# Fitting a nanobody to a bacteriophage protein

A methionine in a surface loop marks the site on this target, a bacteriophage protein. The neighboring strands carry aromatic, polar and charged side chains, and our binder, a nanobody, is modelled across both loop and strands. None of these binders has been made or tested, so every structure and every effect on binding is a prediction.

Target sequence: MNVVPITGRRPEEHPKATHLPLCTVLTPELARCLEAVNSATRALRQARIPIEQTSVLDRRLFIREEDSLRLHRHFRKAIRGIRQTTYGMVTVHVVSLLDVDVAWTTPVKEQDQ

Starting nanobody: DVQLQESGGGSVQAGGSLTLSCTASGLDLARSPVGWYRQAPGKERELIATIGINGKTKYKDSVQGRFIITRDNTGDNTKSTVTLQMNRLKPEDTAVYYCNTFDFLRLQQTWGQGTRVTVSS

Predicted structure:
């Protein structure tokens, strides 16, 4: 009987079986990913950086291109690993910080097709 | 699985207009970057227009001012449609046109099957 409550705030409340299908057990690896993502999400929100999409399993947060300068300003000392990869019409920029990757895209210029 | 479908291709005289549409299954085009490419016979596929998540558009110089990429997010819980309005068409615009999107979760691009546009003199 493995149901993980998504919205609960009670630290000692245990999930109970419901009439819904049983969910997969929360593994320690997933729990660590969730902790890292949630902590990084809180930090980005405090810096007023909205998060567009989240990949929990990959510990990756996507932000808007226009917020990347704010990211660098607020997290200059924490940022590690700066890399970019082009996927067709976009270049994905990734930095590592706070045990997650934070990414944004820019359009490819005409000659870089 | 992400799948894209283009529609709206056809034949038109030079100076005419066409509107292409792109829809997706398995991914919400409202939350993804979308691009239009074209490939004329014997030539490499070229990127001609993009629209970012924030709505910012970019165009190749050869279509700037004639082509307009837009995103239409009509109706809750329905697919978004991305369109390419092509005006003042020239014979050199004859090509197969492809819609492309980037999937953030899978870090990969997806192509449609293409729609043919023929512009006659």

Residues are numbered sequentially along each chain, without an antibody numbering scheme. The methionine is target M89, which lies against binder Y37, L47 and T50. The binder's third complementarity-determining region (CDR3) covers the adjoining surface with F102, F104, L105 and L107. Each mutant is built from the running best and compared with it, beginning with the starting nanobody.

## 1. G to I at position 35

Binder G35, in CDR1, only grazes target M89. The G to I mutation is predicted to compromise affinity for the target severely.

The mutant cannot be placed on the target with confidence, so there are no new contacts to read. Glycine has no side chain, and a branched isoleucine may take up room that M89 needs. The starting design remains the running best.

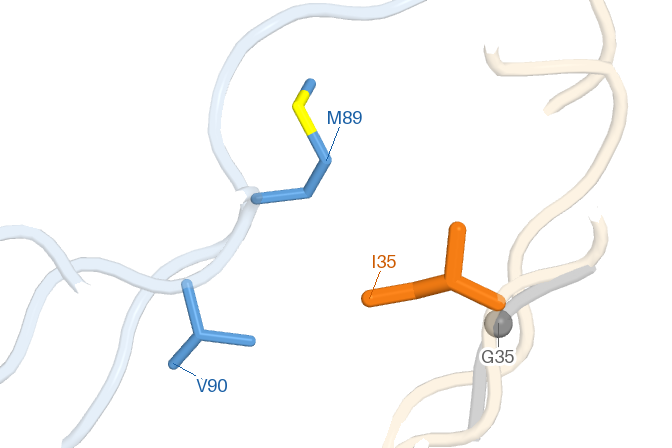
G to I at binder position 35, with the old residue in gray, the new side chain in orange, and target M89 and V90 in blue. In every panel, a dashed line is a polar contact in that particular model; the text goes by what most predictions agree on, which may be fewer bonds.

## 2. F to I at position 102

Binder F102, in CDR3, rests against target Y87, V90 and V92. Where F to I is made, this binder's predicted affinity falls steeply.

Again, no reliable arrangement of the complex emerges. Isoleucine is hydrophobic too, but it probably lacks the reach and flat face that let a ring cover this patch. We keep F102.

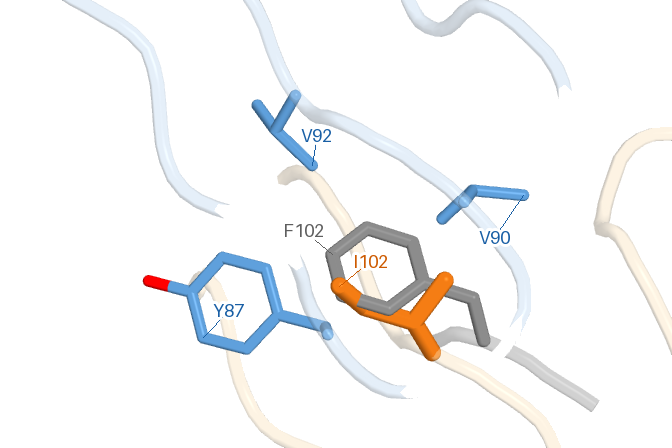
F to I at binder position 102, with target Y87, V90 and V92.

## 3. N to M at position 100

Binder N100, in CDR3, makes marginal contact with target M89. In the N to M variant, modelled recognition of the target is far poorer.

The new methionine packs against target M89, and so does binder P33. These added contacts do not explain the loss, though a longer side chain might crowd the target loop or remove polar support for CDR3. N100 stays.

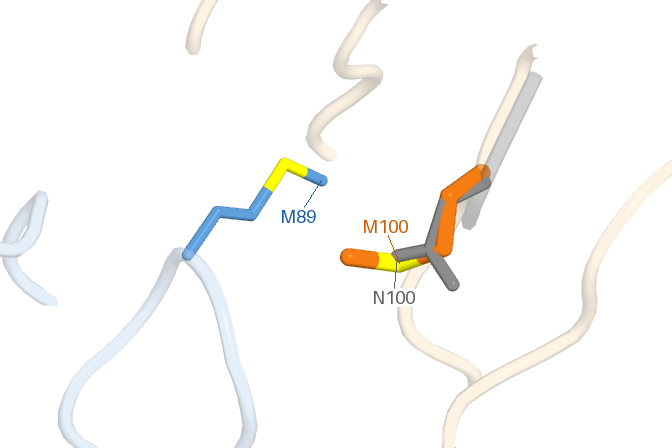
N to M at binder position 100, with target M89.

## 4. P to I at position 33

Binder P33, in CDR1, sits against target V90. The P to I mutation sharply compromises computed affinity for the target.

Isoleucine touches target M89 as well as V90. Elsewhere, hydrogen bonds disappear between the backbone of binder R31 and target Q53, and between binder N54 and target E66. Proline's compact, rigid ring may help set how the nanobody sits on the site, and it is retained.

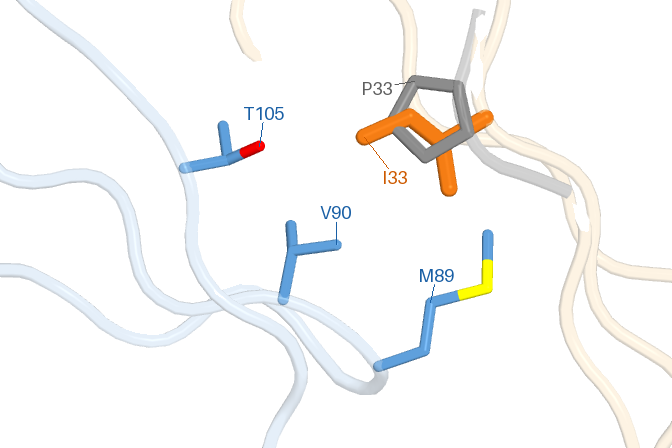
P to I at binder position 33, with target M89, V90 and T105.

## 5. G to P at position 35

This mutant places proline at binder G35, on the fringe of target M89. Where G to P is made, the binder's expected affinity drops a long way.

The prediction does not settle on a trustworthy complex. Proline and isoleucine both add bulk and restrict the backbone, which suggests that this position needs glycine's small size or its flexibility. The running best is unchanged.

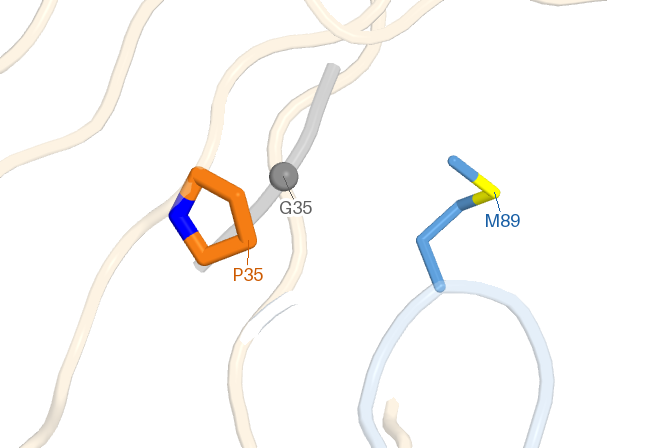
G to P at binder position 35, with target M89.

## 6. V to T at position 34

Binder V34, in CDR1, brushes target M89. In the V to T variant, predicted recognition of the target is better.

Threonine makes equally little contact with M89, and binder K60 stops packing against target E110, so the contacts do not account for the gain. Threonine keeps valine's branched shape while adding a hydroxyl, which might subtly adjust the binder's own structure. T34 is carried forward in the new running best.

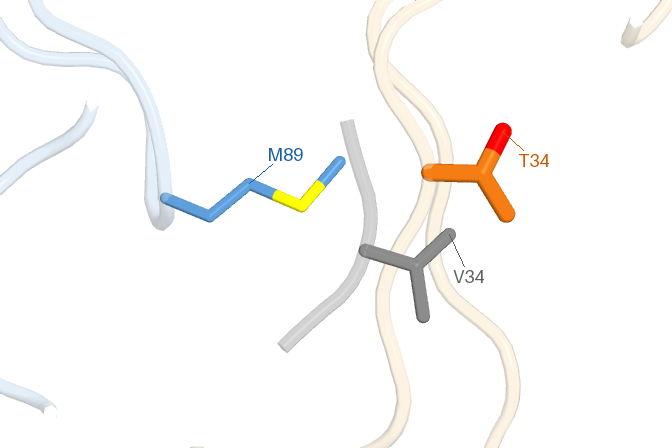
V to T at binder position 34, with target M89.

## 7. P to I at position 33, alongside T34

With threonine now beside it, binder P33 still lies against target V90. The P to I mutation is predicted to compromise affinity heavily in this background.

Isoleucine again reaches target M89 and V90, but this time binder F102 loses its contact with target T105. In both backgrounds a local gain comes with a loss elsewhere, as we might expect if proline helps position the wider interface. We keep P33.

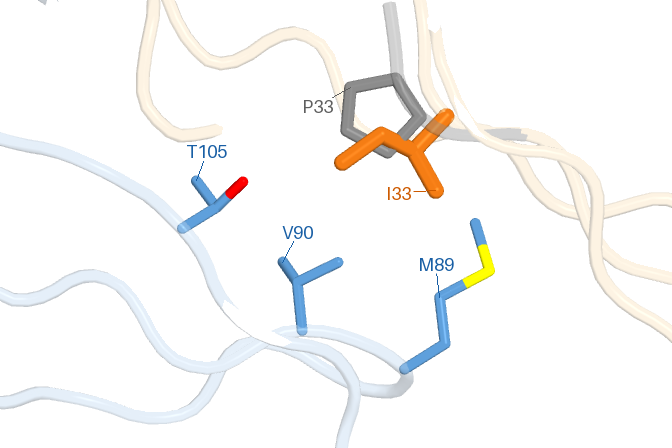
P to I at binder position 33, with target M89, V90 and T105.

## 8. T to Y at position 101

Binder T101, in CDR3, has only a glancing contact with target M89. Where T to Y is made, this binder's modelled affinity slips.

Despite its size, tyrosine engages M89 no more closely. Farther away, binder K60 packs against target E110, and the backbone of binder D61 hydrogen-bonds to the same glutamate. Those gains leave the decline unexplained; perhaps the large ring disturbs the shape of CDR3. T101 stays.

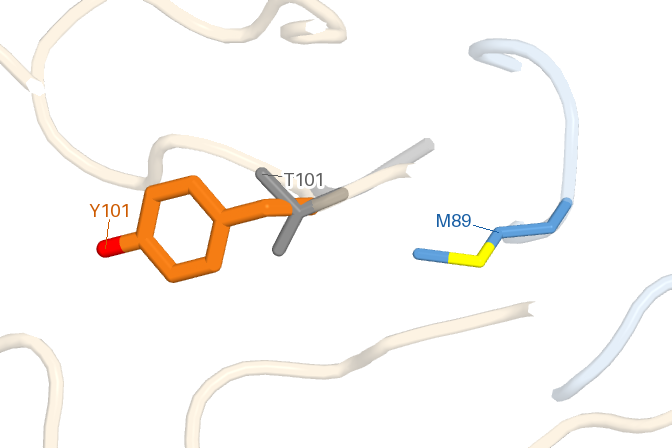
T to Y at binder position 101, with target M89.

## 9. F to L at position 102

In the running best, binder F102 spans target Y87, V90, V92 and T105. In the F to L variant, computed recognition of the target is much poorer.

Leucine holds on to target Y87 and V90 but loses V92 and T105. New packing of binder R31 against target Q53, and of binder L107 against target V92, does not compensate. Together with the isoleucine result, this suggests that the patch needs the breadth of an aromatic ring. F102 is retained.

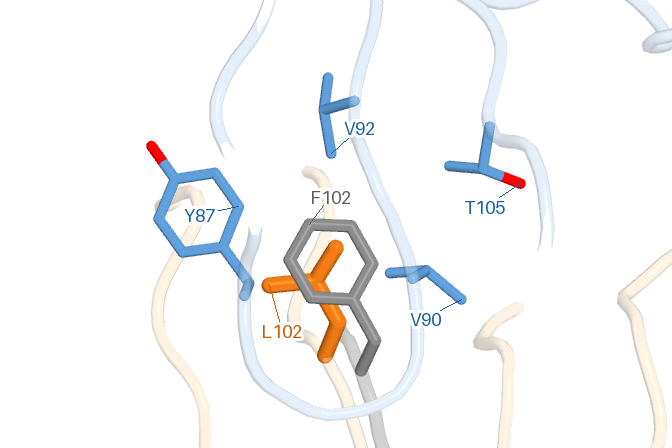
F to L at binder position 102, with target Y87, V90, V92 and T105.

## 10. R to K at position 31

Binder R31, in CDR1, hydrogen-bonds to the backbone of target E52, while its own backbone bonds to target Q53. The R to K mutation is predicted to spare affinity, leaving it about the same.

Lysine keeps the Q53 bond and loses the one to E52. Meanwhile, binder P33 meets target T105, and the backbone of binder F104 bonds to target R60. The lost bond may be minor, or these gains may offset it. The running best keeps R31.

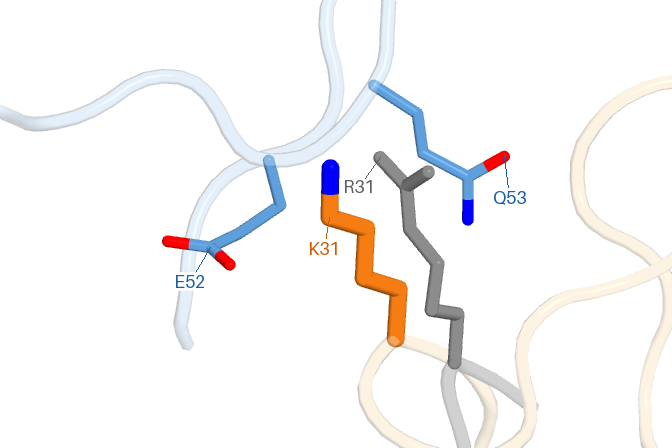
R to K at binder position 31, with target E52 and Q53.

## 11. T to Y at position 50

Binder T50, in CDR2, presses against target M89. Where T to Y is made, this binder's predicted affinity is essentially preserved.

Tyrosine extends over target M89, V90 and P107. Binder I53 also gains contact with target E52, and binder K60 forms a salt bridge with target E110. However, binder Y37 loses its hydrogen bond to the backbone of target M89, which may cancel the benefit. The mutation is not carried forward.

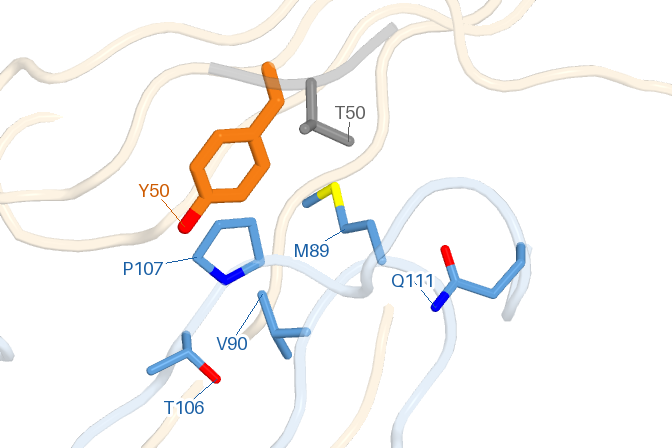
T to Y at binder position 50, with target M89, V90, T106, P107 and Q111.

## 12. L to M at position 107

Binder L107, in CDR3, lies against target R60, F62 and Y87. In the L to M variant, recognition of the target is expected to be better.

Methionine itself packs only against target R60. Around it, binder I53 reaches target F62, and binder F104 gives up target T105 for R60 and L61. The unbranched, flexible side chain may let other residues settle more favorably. M107 joins T34 in the running best.

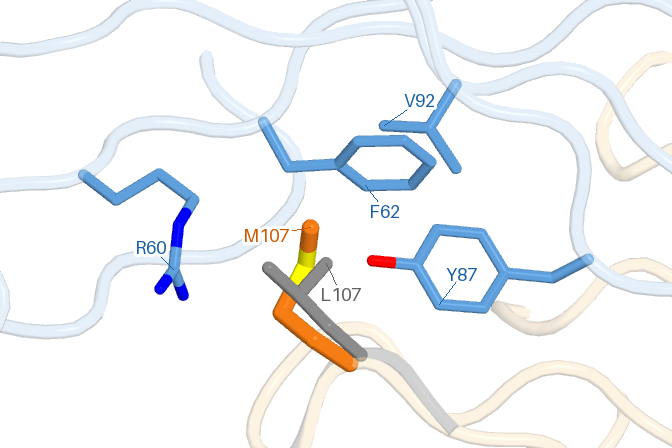
L to M at binder position 107, with target R60, F62, Y87 and V92.

## 13. Y to T at position 59

Binder Y59, in CDR2, just reaches target Q111. The Y to T mutation spares modelled affinity, with no clear change either way.

Threonine makes no consistent contact with the target, so the ring probably contributes little to the interface. With nothing gained, the running best keeps Y59.

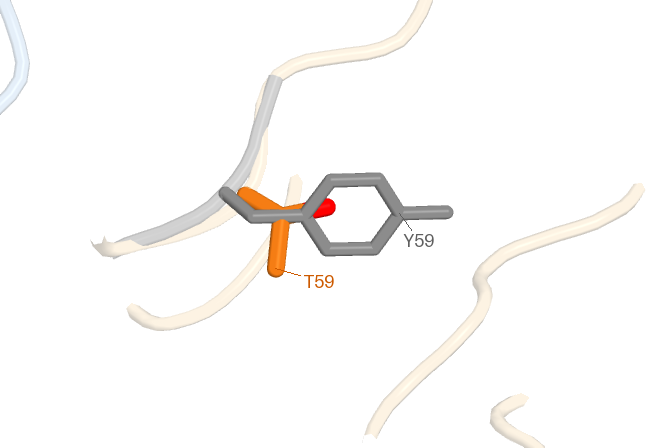
Y to T at binder position 59, with the old binder overlaid on the new pose and no target residue near enough to draw.

## 14. N to K at position 54

Binder N54, in CDR2, forms a hydrogen bond with target E66. Where N to K is made, this binder's computed affinity falls sharply.

Lysine could in principle pair with a glutamate, but here it scarcely meets E66. Binder I53 also loses target F62, and binder F104 loses target L61, although binder M107 gains target F62. Lysine may be too long for this spot, and its charge may sit poorly near target R64. N54 stays.

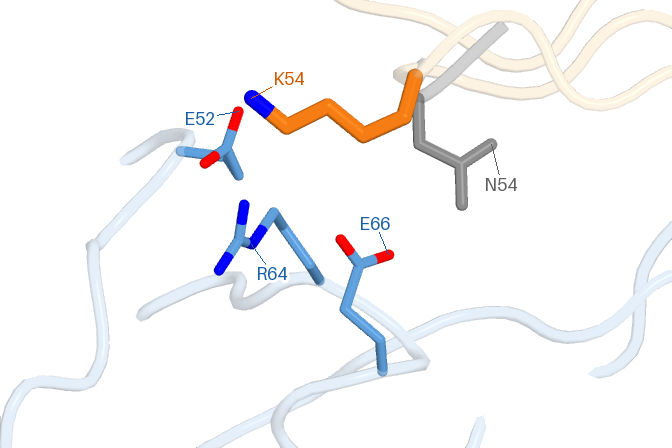
N to K at binder position 54, with target E52, R64 and E66 and the old binder overlaid on the new pose.

## 15. F to R at position 104

Binder F104, in CDR3, contacts target Q53, R60, L61, F62 and A103. In the F to R variant, predicted recognition of the target is better.

Arginine forms a salt bridge with target E52 and a hydrogen bond with target Q53, while still packing against Q53 and F62. Binder M107 adds contacts with target F62 and V92. In exchange, binder R31 loses its backbone bond to target Q53, and binder I53 and L105 part from target F62 and S55, respectively.

Arginine probably suits this partly polar surface because its long stem can pack while its charged tip makes bonds that phenylalanine cannot. R104 enters the running best.

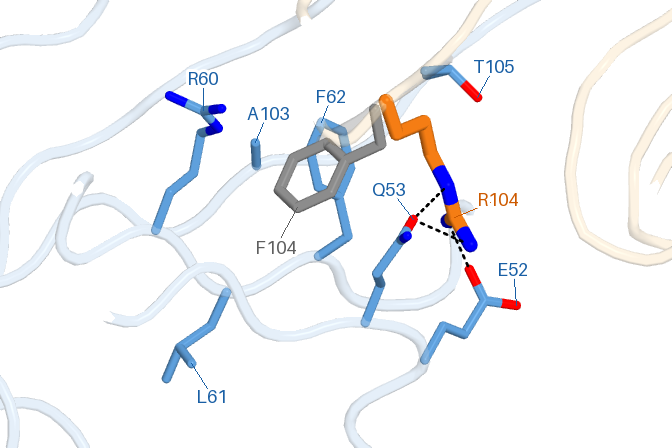
F to R at binder position 104, with target E52, Q53, R60, L61, F62, A103 and T105.

## 16. I to V at position 53

Binder I53, in CDR2, now only skims target E52. The I to V mutation spares predicted affinity, which stays about level.

Valine is similarly peripheral. Binder R31 and L105 gain packing against target Q53 and S55, respectively, and binder N54 recovers its hydrogen bond to target E66. Binder R104 stops packing against target Q53, and binder L105 loses its backbone bond to target R60. These shifts appear to balance, and we keep I53.

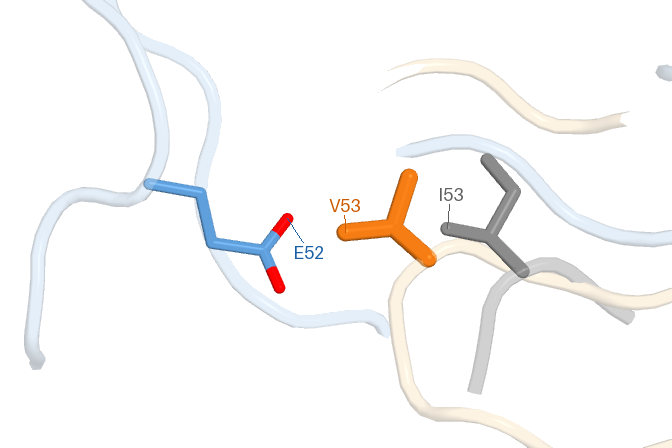
I to V at binder position 53, with target E52.

## The resulting design

The overall best carries V to T at position 34, F to R at position 104 and L to M at position 107. It is predicted to bind far better than the starting nanobody, and its interface is modelled with confidence.

Final nanobody: DVQLQESGGGSVQAGGSLTLSCTASGLDLARSPTGWYRQAPGKERELIATIGINGKTKYKDSVQGRFIITRDNTGDNTKSTVTLQMNRLKPEDTAVYYCNTFDRLRMQQTWGQGTRVTVSS

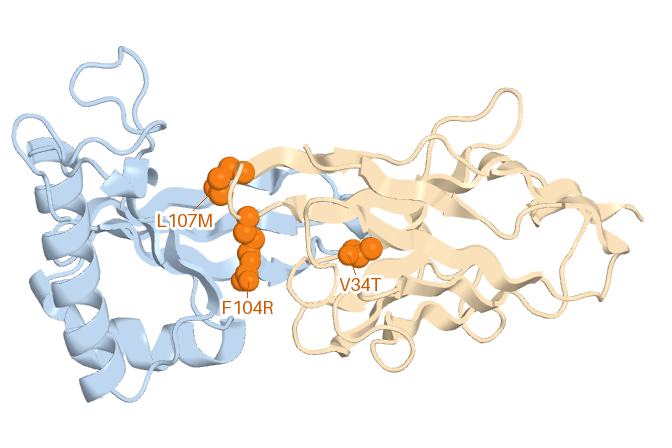
The whole final complex, with the target in pale blue, the binder in pale orange and the side chains that differ from the start as orange spheres.

## What this target wants from a binder

Around target M89 and V90, the predictions favor a close fit with compact residues at binder positions 33 and 35, here proline and glycine. Binder L47 and T50 supply packing against M89, and binder Y37 hydrogen-bonds to its backbone. Threonine is preferred to valine at binder position 34, for reasons the contacts do not reveal. The larger side chains tried at binder positions 33, 35, 100 and 101 are best avoided, even where they add contacts, while tyrosine at 50 is merely tolerated.

Across the neighboring strands, the predictions favor an aromatic ring at binder position 102 to span target Y87, V90, V92 and T105; neither leucine nor isoleucine substitutes for it. They favor arginine at binder position 104, facing target E52 and Q53, and a flexible methionine at 107, which in the final design lies against target R60, F62, Y87 and V92.

Toward the edges, the mutations tried at binder positions 31, 53 and 59 make little predicted difference. At binder position 54, the predictions favor the short, neutral asparagine over lysine, so a nearby acidic residue on the target is not enough reason to add a positive charge.